Designing a minibinder against a YtkA-like domain

The target is a YtkA-like domain-containing protein from Campylobacterales.

Target sequence: MKSKFILVAMLLASLSFGAAWEQSASVQNIKAAVSSNKPLVVGRNELVVTLKQQNKPIENAVVEVKAFMPAMPGMPAMESRGKAVRQGHGSYKTTVSLDMRGTWQLHIFVTTKEGKKYRLKTSATI

Starting binder sequence: SALREFLREVREMLMRIRYALLQYEREMRRRRERGLGPEEYHEDTDQEFDPEELEEMMGKAFETILRRFLAA

Backbone model:
Amino acid sequence: MKSKFILVAMLLASLSFGAAWEQSASVQNIKAAVSSNKPLVVGRNELVVTLKQQNKPIENAVVEVKAFMPAMPGMPAMESRGKAVRQGHGSYKTTVSLDMRGTWQLHIFVTTKEGKKYRLKTSATI
Amino acid sequence: SALREFLREVREMLMRIRYALLQYEREMRRRRERGLGPEEYHEDTDQEFDPEELEEMMGKAFETILRRFLAA
């Protein structure tokens, strides 16, 4: 009886091992999950992009992430780009610098091995 | 106080979204004045979200700001 509650609690705790931050984006039949194992901070952030097309991992793509803060009066636009390193199984890891608090546009540029190009858009608020 | 920080973050979010929309409108007017059609390129120079994308971004940003307030 008590062991069943402990098992359920451990199962729930294992679900909490997911990403500390995650956002998704899609275009056509391409889906991306952008995640970090740590809460996003001002400064350098390591992001993992997981790409799927029709629910199958996209392998051997060229992936770049652009973090962009548009200009406003008194503040120039800010931009950071990270070319991603292929991790296998449709995952790609990069680092971008988010150098101020606020909401950053995230553009995910994907060039498949067939040469098709996609841009996915999401955001990160820090 | 947590409430004051929440209000500050909401104000900053709204200001940034407003300026992003104004920049988008300026670019679209510039294209119309030159007789240019919609641009088809998906190159790095197309860096701004359109109004629908900005609306979605605003919703996500507000949710994040609200969660911080409620957790305080």
């Amino acid at each position: 009886m008590k062991s069943k509650f402990i098992l359920v609690a451990m199962l729930l705790a294992s679900l909490s091992f997911g990403a500390a931050w995650e956002q998704s984006a899609s275009v056509q039949n391409i889906k991306a999950a952008v995640s970090s194992n740590k809460p996003l901070v001002v400064g350098r952030n390591e992001l993992v992009v997981t790409l799927k097309q029709q629910n199958k991992p996209i392998e051997n793509a060229v992936v770049e992430v652009k973090a962009f803060m548009p200009a406003m009066p008194g503040m120039p636009a800010m931009e950071s780009r990270g070319k991603a390193v292929r991790q296998g199984h449709g995952s790609y890891k990069t680092t971008v610098s988010l150098d101020m608090r606020g909401t950053w546009q995230l553009h995910i540029f994907v060039t498949t091995k067939e040469g098709k190009k996609y841009r996915l858009k999401t955001s990160a608020t820090i | 106080s947590a409430l004051r920080e929440f209000l500050r973050e909401v104000r900053e979010m709204l200001m940034r979204i407003r300026y992003a929309l104004l920049q988008y409108e300026r670019e679209m007017r510039r294209r119309r004045e030159r007789g240019l059609g919609p641009e088809e390129y998906h190159e790095d120079t197309d860096q701004e979200f359109d109004p629908e994308e900005l609306e979605e971004m605003m919703g996500k940003a507000f949710e994040t700001i609200l969660r911080r307030f409620l957790a305080a």

All structures and binding outcomes here are computed predictions, and none has been measured.

Round 1. Introduced into the starting design, A61T produces a predicted loss in binding. Ala61, on the binder's second helix, rests against target Thr103, whereas the threonine variant has no reliable docked position. A branched side chain may be too bulky here, and alanine stays.

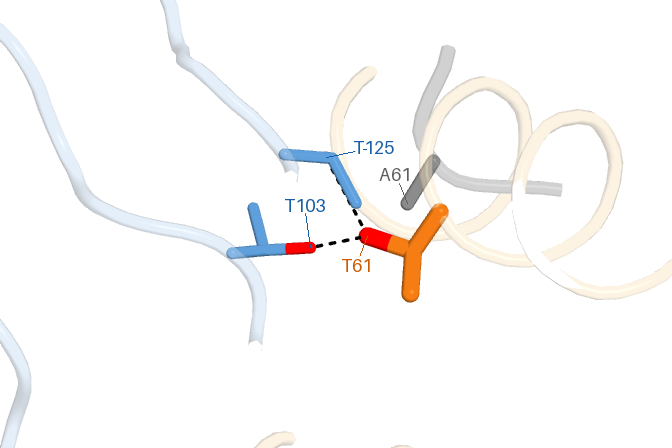
A61T beside target Thr103 and Thr125, with the old side chain gray, the new one orange and target residues blue. In every panel, a dashed line is a polar contact in that particular model; the text goes by what most predictions agree on, which may be fewer bonds.

Round 2. Applied to the same binder, A61Y is predicted to be strongly detrimental. The complex cannot be modelled with confidence, but an aromatic ring plausibly cannot fit where alanine's methyl group meets target Thr103.

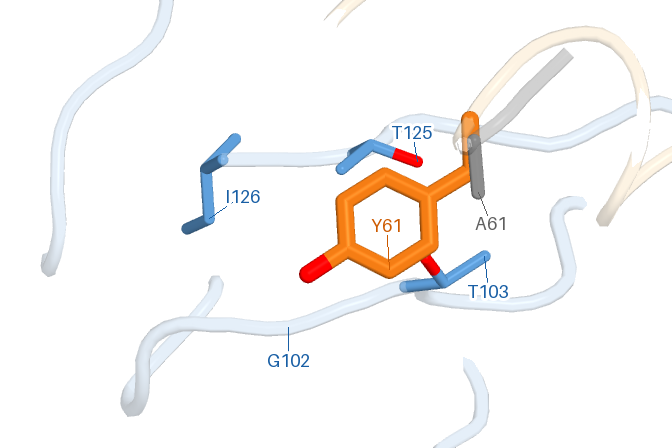
A61Y laid onto the earlier pose, near target Gly102, Thr103, Thr125 and Ile126.

Round 3. The R68F variant looks, in the prediction, like a far worse binder than the starting design. On the second helix, binder Arg68 touches target Ile126 and lies near the like-charged Arg101. Removing that repulsion might seem helpful, yet phenylalanine yields no trustworthy pose, leaving the loss unexplained.

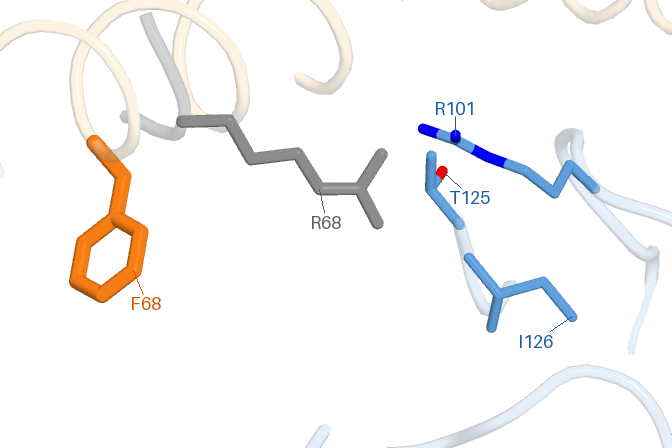
R68F laid onto the earlier pose, near target Arg101, Thr125 and Ile126.

Round 4. For the A61Q variant, the predicted affinity declines. Glutamine is flexible and polar, but the docking again becomes uncertain. Since chemically different replacements all fare worse, size seems to be the constraint opposite target Thr103.

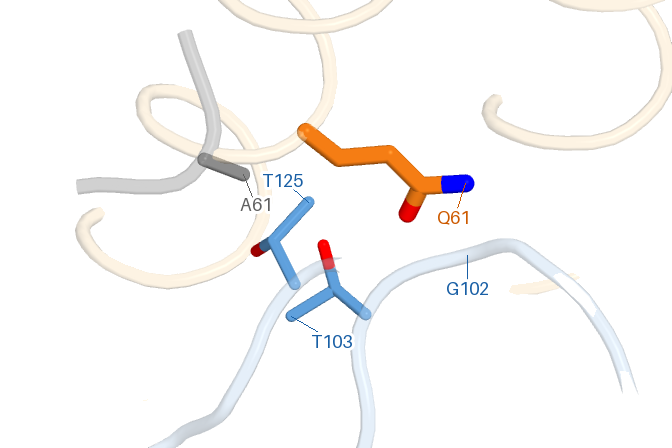
A61Q with target Gly102, Thr103 and Thr125.

Round 5. With E48P, the binder is expected to bind much more tightly. Glu48, in the binder's loop, only grazes target Phe68, Gln105 and Lys121, and proline only grazes Lys121. Elsewhere, binder Met15 now meets target Met72, and binder Gln47 packs against and hydrogen-bonds to target Arg119. Proline restricts the backbone, so it may hold the loop in a shape suited to binding. E48P is carried forward.

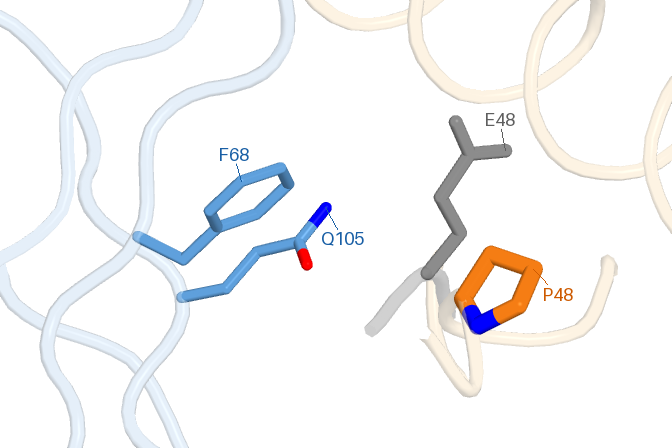
E48P with target Phe68 and Gln105.

Round 6. Introduced together into the best design so far, R16E and T64E produce no net change in predicted binding. On the binder's first helix, Glu16 keeps arginine's contacts with target Met69 and Met72, trades Met100 for Gly102, and hydrogen-bonds to the Thr103 backbone. On the second, Glu64 stays against target Thr125 and adds hydrogen bonds to its backbone, Trp21 and Gln23, while binder Lys60 loses its bond to target Gln23. Gains and losses may cancel, and neither substitution is kept.

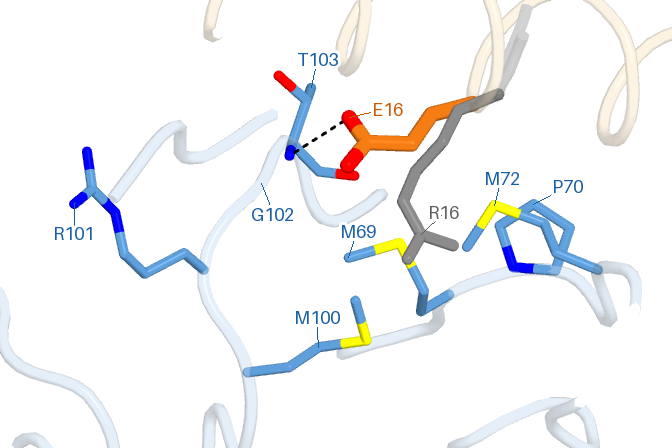
R16E with target Met69, Met72, Met100, Gly102 and Thr103.

Round 7. D44E is predicted to be neutral for binding. This binder loop residue exchanges a glancing contact with target Arg81 for one with Phe109. Neither acid engages the target closely, and aspartate stays.

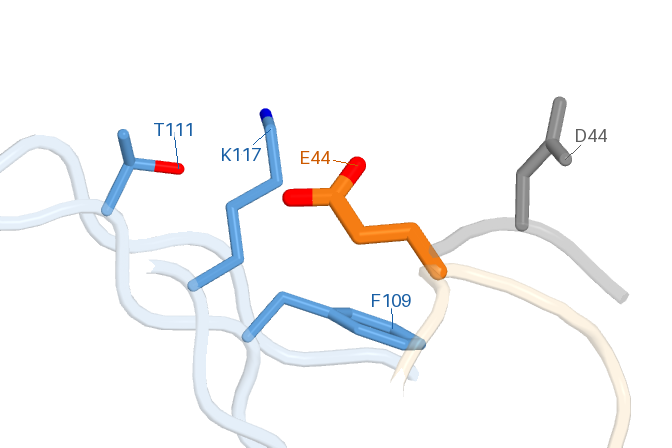
D44E near target Phe109, Thr111 and Lys117, with the old binder laid onto the new pose.

Round 8. The R16K variant is modelled as a worse binder than the best design so far. Lysine retains target Met69 and Met72 and bonds to the Arg101 backbone, but leaves Met100. Binder Glu9 also loses its salt bridge to target Arg101, and binder Met15 its contact with target Met72. Preserving the charge apparently does not preserve the surrounding contacts.

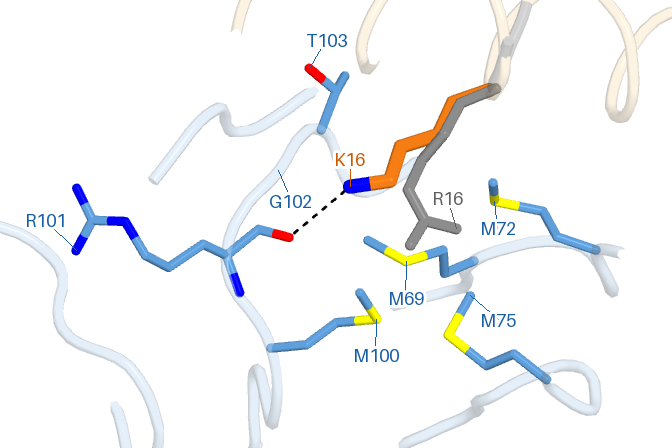
R16K with target Met69, Met72, Met100 and Arg101.

Round 9. For the D44N variant, the computed affinity holds steady. Binder residue 44, previously just brushing target Arg81, gains a backbone hydrogen bond with target Arg119, while binder Gln47 stops packing against that arginine. The trade appears even and is not adopted.

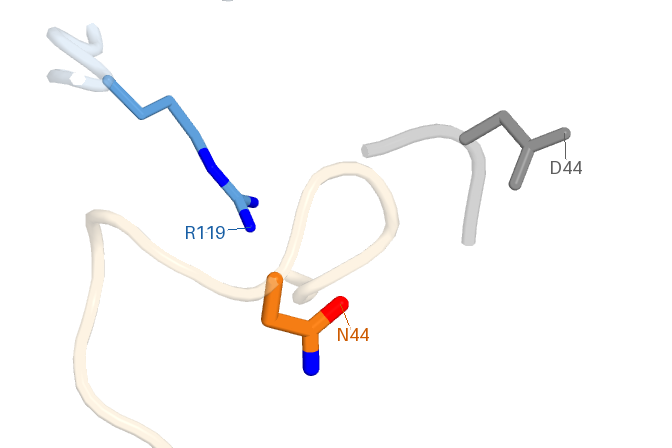
D44N near target Arg119, with the old binder laid onto the new pose.

Round 10. With Q23Y, the binder is expected to bind more tightly. The binder's Gln23, on the first helix, scarcely reaches target Phe68 and Pro70, whereas tyrosine lies against both. An aromatic ring suits these nonpolar side chains and probably covers more of their surface. Q23Y joins E48P in the best design so far.

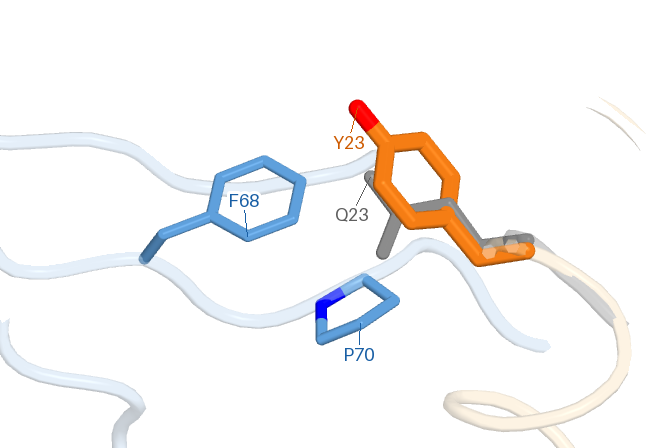
Q23Y near target Phe68 and Pro70, with the old binder laid onto the new pose.

Round 11. Introduced into this new design, Q47M produces a large predicted loss in binding. In the current model, the binder's loop residue Gln47 only skims target His107, Arg119 and Lys121, and methionine skims the first two. Such light contacts do not explain the loss, though glutamine's amide may support the loop through hydrogen bonding.

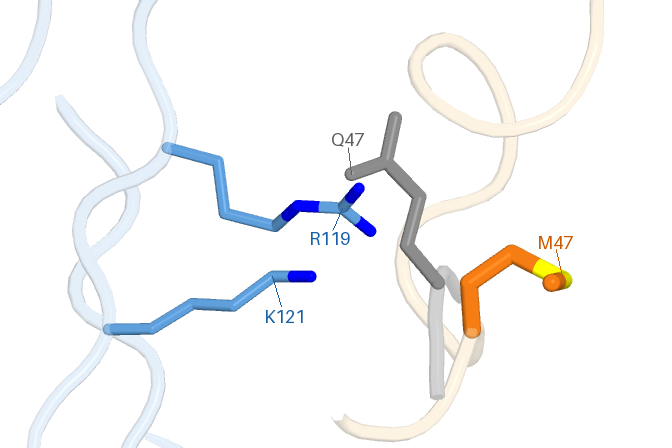
Q47M with target Arg119 and Lys121.

Round 12. Applied together, R16K and F49Y are predicted to be strongly detrimental. Binder Lys16 matches the contacts that arginine now makes. In the binder's loop, Tyr49 keeps phenylalanine's packing against target Gln105, His107, Lys121 and Thr122, adding hydrogen bonds to the Leu106 and Thr122 backbones. Burying a hydroxyl may cost more than those bonds repay, but R16K is unfavorable alone in round 8, so the blame cannot be divided.

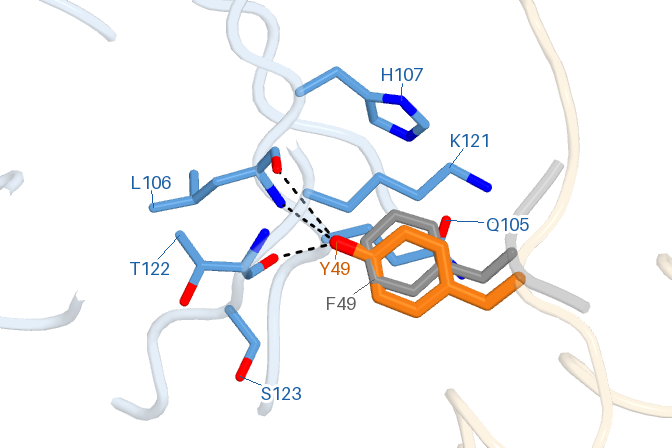
F49Y with target Gln105, Leu106, His107, Lys121 and Thr122.

Round 13. The variant with E43D and A61M looks, as modelled, like a far worse binder than the best design so far. Binder loop residue 43 merely shifts a faint contact from target Arg119 to Lys117. Binder Met61 touches target Thr103 but not Thr125, both of which alanine reaches in this model. Binder Thr64 and Arg68 also lose their packing with target Thr125 and Ile126, respectively. Methionine may wedge the helix away, although neither substitution is tested alone.

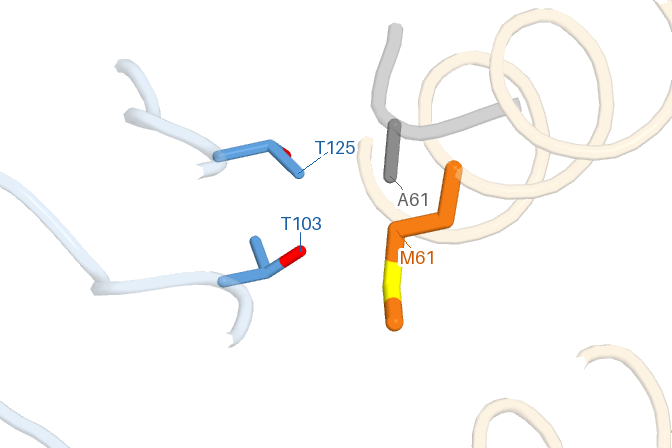
A61M with target Thr103 and Thr125.

Round 14. For the E53D variant, the predicted affinity is about unchanged. On the binder's second helix, either acid packs against target Lys121 and forms a salt bridge, although binder Pro48 loses its backbone hydrogen bond to that lysine. Charge seems to matter more than length here. Glutamate is retained.

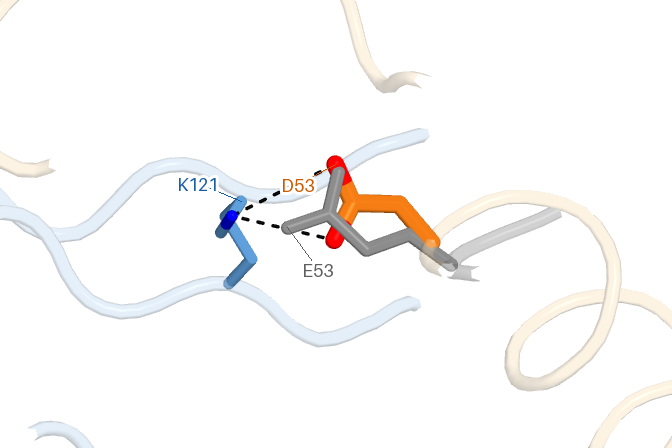
E53D with target Lys121.

Round 15. With R16K and F49I, the binder is expected to bind much less tightly. No dependable pose emerges, so the new contacts are unknown. Isoleucine may be unable to span target Gln105, His107, Lys121 and Thr122 as the flat ring of binder Phe49 does, but R16K again clouds the interpretation.

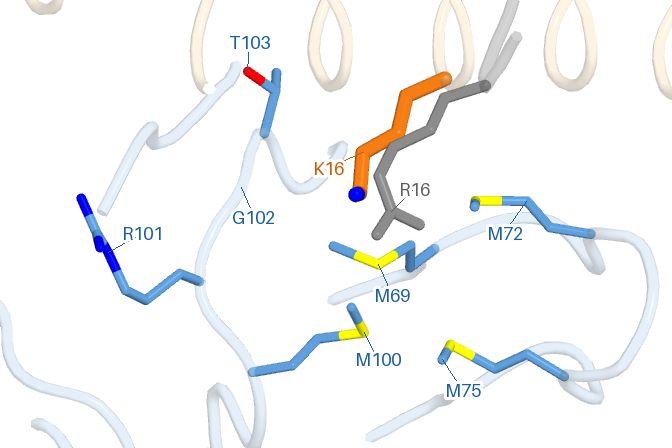
R16K with target Met69, Met72, Arg101 and Gly102.

Round 16. Introduced into the best design so far, R16N and L22R produce a predicted gain in binding. Binder Asn16 gives up arginine's contacts with target Met69, Met72, Arg101 and Gly102, instead resting on Thr103 and hydrogen-bonding to its backbone. Binder Glu12 gains a salt bridge to target Arg101, while binder Lys60 loses its bond to target Gln23. Residue 22, also on the binder's first helix, makes no lasting target contact before or after. The contacts point toward asparagine, whose short amide suits backbone bonding, but only the pair is tested, and both are carried forward.

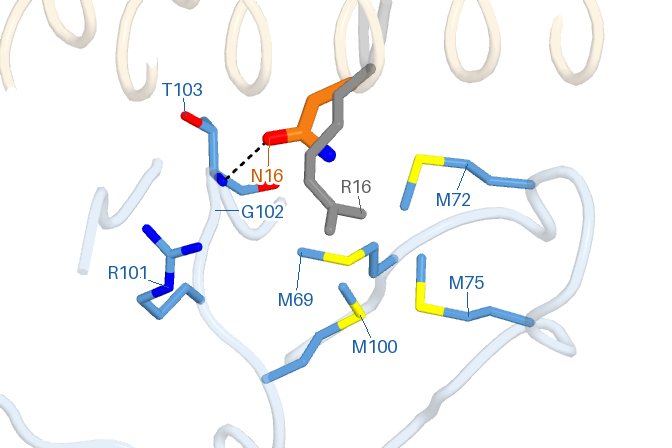
R16N with target Met69, Met72, Arg101 and Thr103.

Round 17. Applied to this binder, A61E is predicted to be highly detrimental. Glutamate replaces alanine's packing against target Thr103 with hydrogen bonds to Ser123 and Thr125. Meanwhile, binder Met57 and Thr64 lose their packing with target Gln105 and Thr125, respectively, and binder Asp46 approaches the like-charged target Glu79. The new bonds apparently cannot repay the disturbed fit.

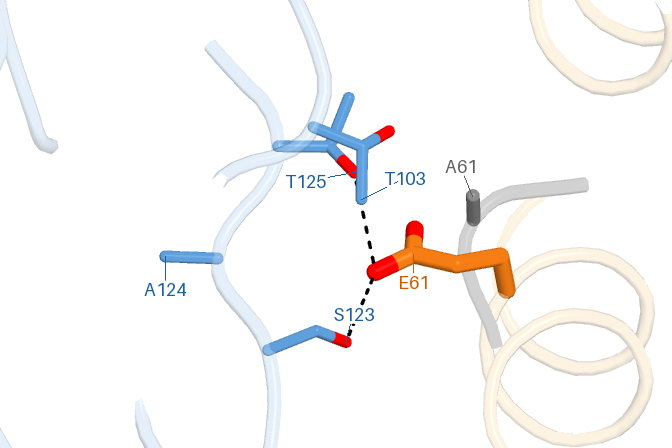
A61E with target Thr103, Ser123 and Thr125.

Round 18. The variant with A20L and Y23E is modelled as a far worse binder than the best design so far. On the binder's first helix, Leu20 turns alanine's slight contact with target Pro70 into packing, but Glu23 loses tyrosine's hold on target Phe68 and Pro70. The salt bridge to target Arg101 moves from binder Glu12 to Glu9, and binder Asn16 no longer packs against target Thr103. Putting a charge in place of the ring is a likely cause, consistent with round 10, although leucine may contribute.

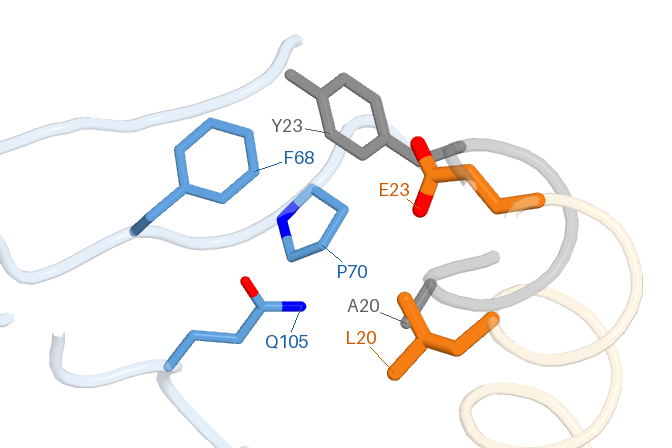
A20L and Y23E with target Phe68, Pro70 and Gln105.

The best design overall comes from round 16. It carries R16N, L22R, Q23Y and E48P, has a confidently modelled interface, and is predicted to bind far better than the start.

Final binder sequence: SALREFLREVREMLMNIRYALRYYEREMRRRRERGLGPEEYHEDTDQPFDPEELEEMMGKAFETILRRFLAA

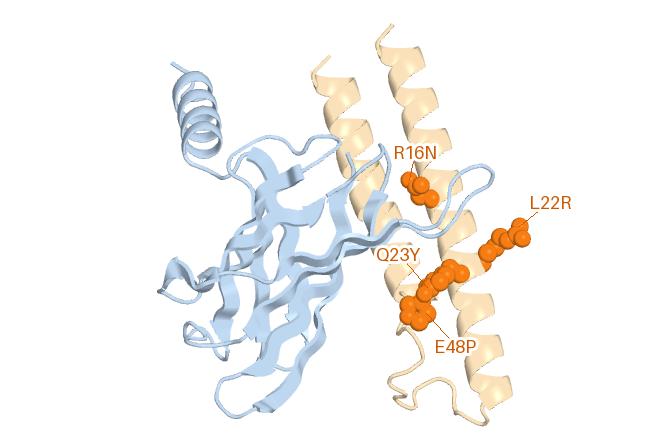
The whole final complex, with the target pale blue, the binder pale orange and side chains that differ from the start as orange spheres.

What does this target want from a binder? On the first helix, the predictions favor aromatic rings against nonpolar patches: Tyr23 on target Phe68 and Pro70, alongside the unvaried Tyr19 on target Met72 and Pro73. They also favor binder Asn16 at target Thr103, tested only with Arg22, and the accompanying model pairs binder Glu12 with target Arg101.

In the binder's loop, they favor a rigid proline at 48, glutamine at 47 beside target Arg119, and probably phenylalanine at 49 across the target's strands. Binder Asp46 pairs with target Lys66, while binder position 44 tolerates similar polar residues. On the second helix, either acid at 53 serves target Lys121, Met57 and Thr64 supply packing, and a small alanine is preferred at 61, opposite target Thr103.

The predictions disfavor larger side chains at binder position 61, lysine at 16, methionine at 47, phenylalanine at 68 and probably an acid at 23. Extra hydrogen bonds alone are a poor guide here, and close fit with a well-ordered loop appears to count for more in predicted binding.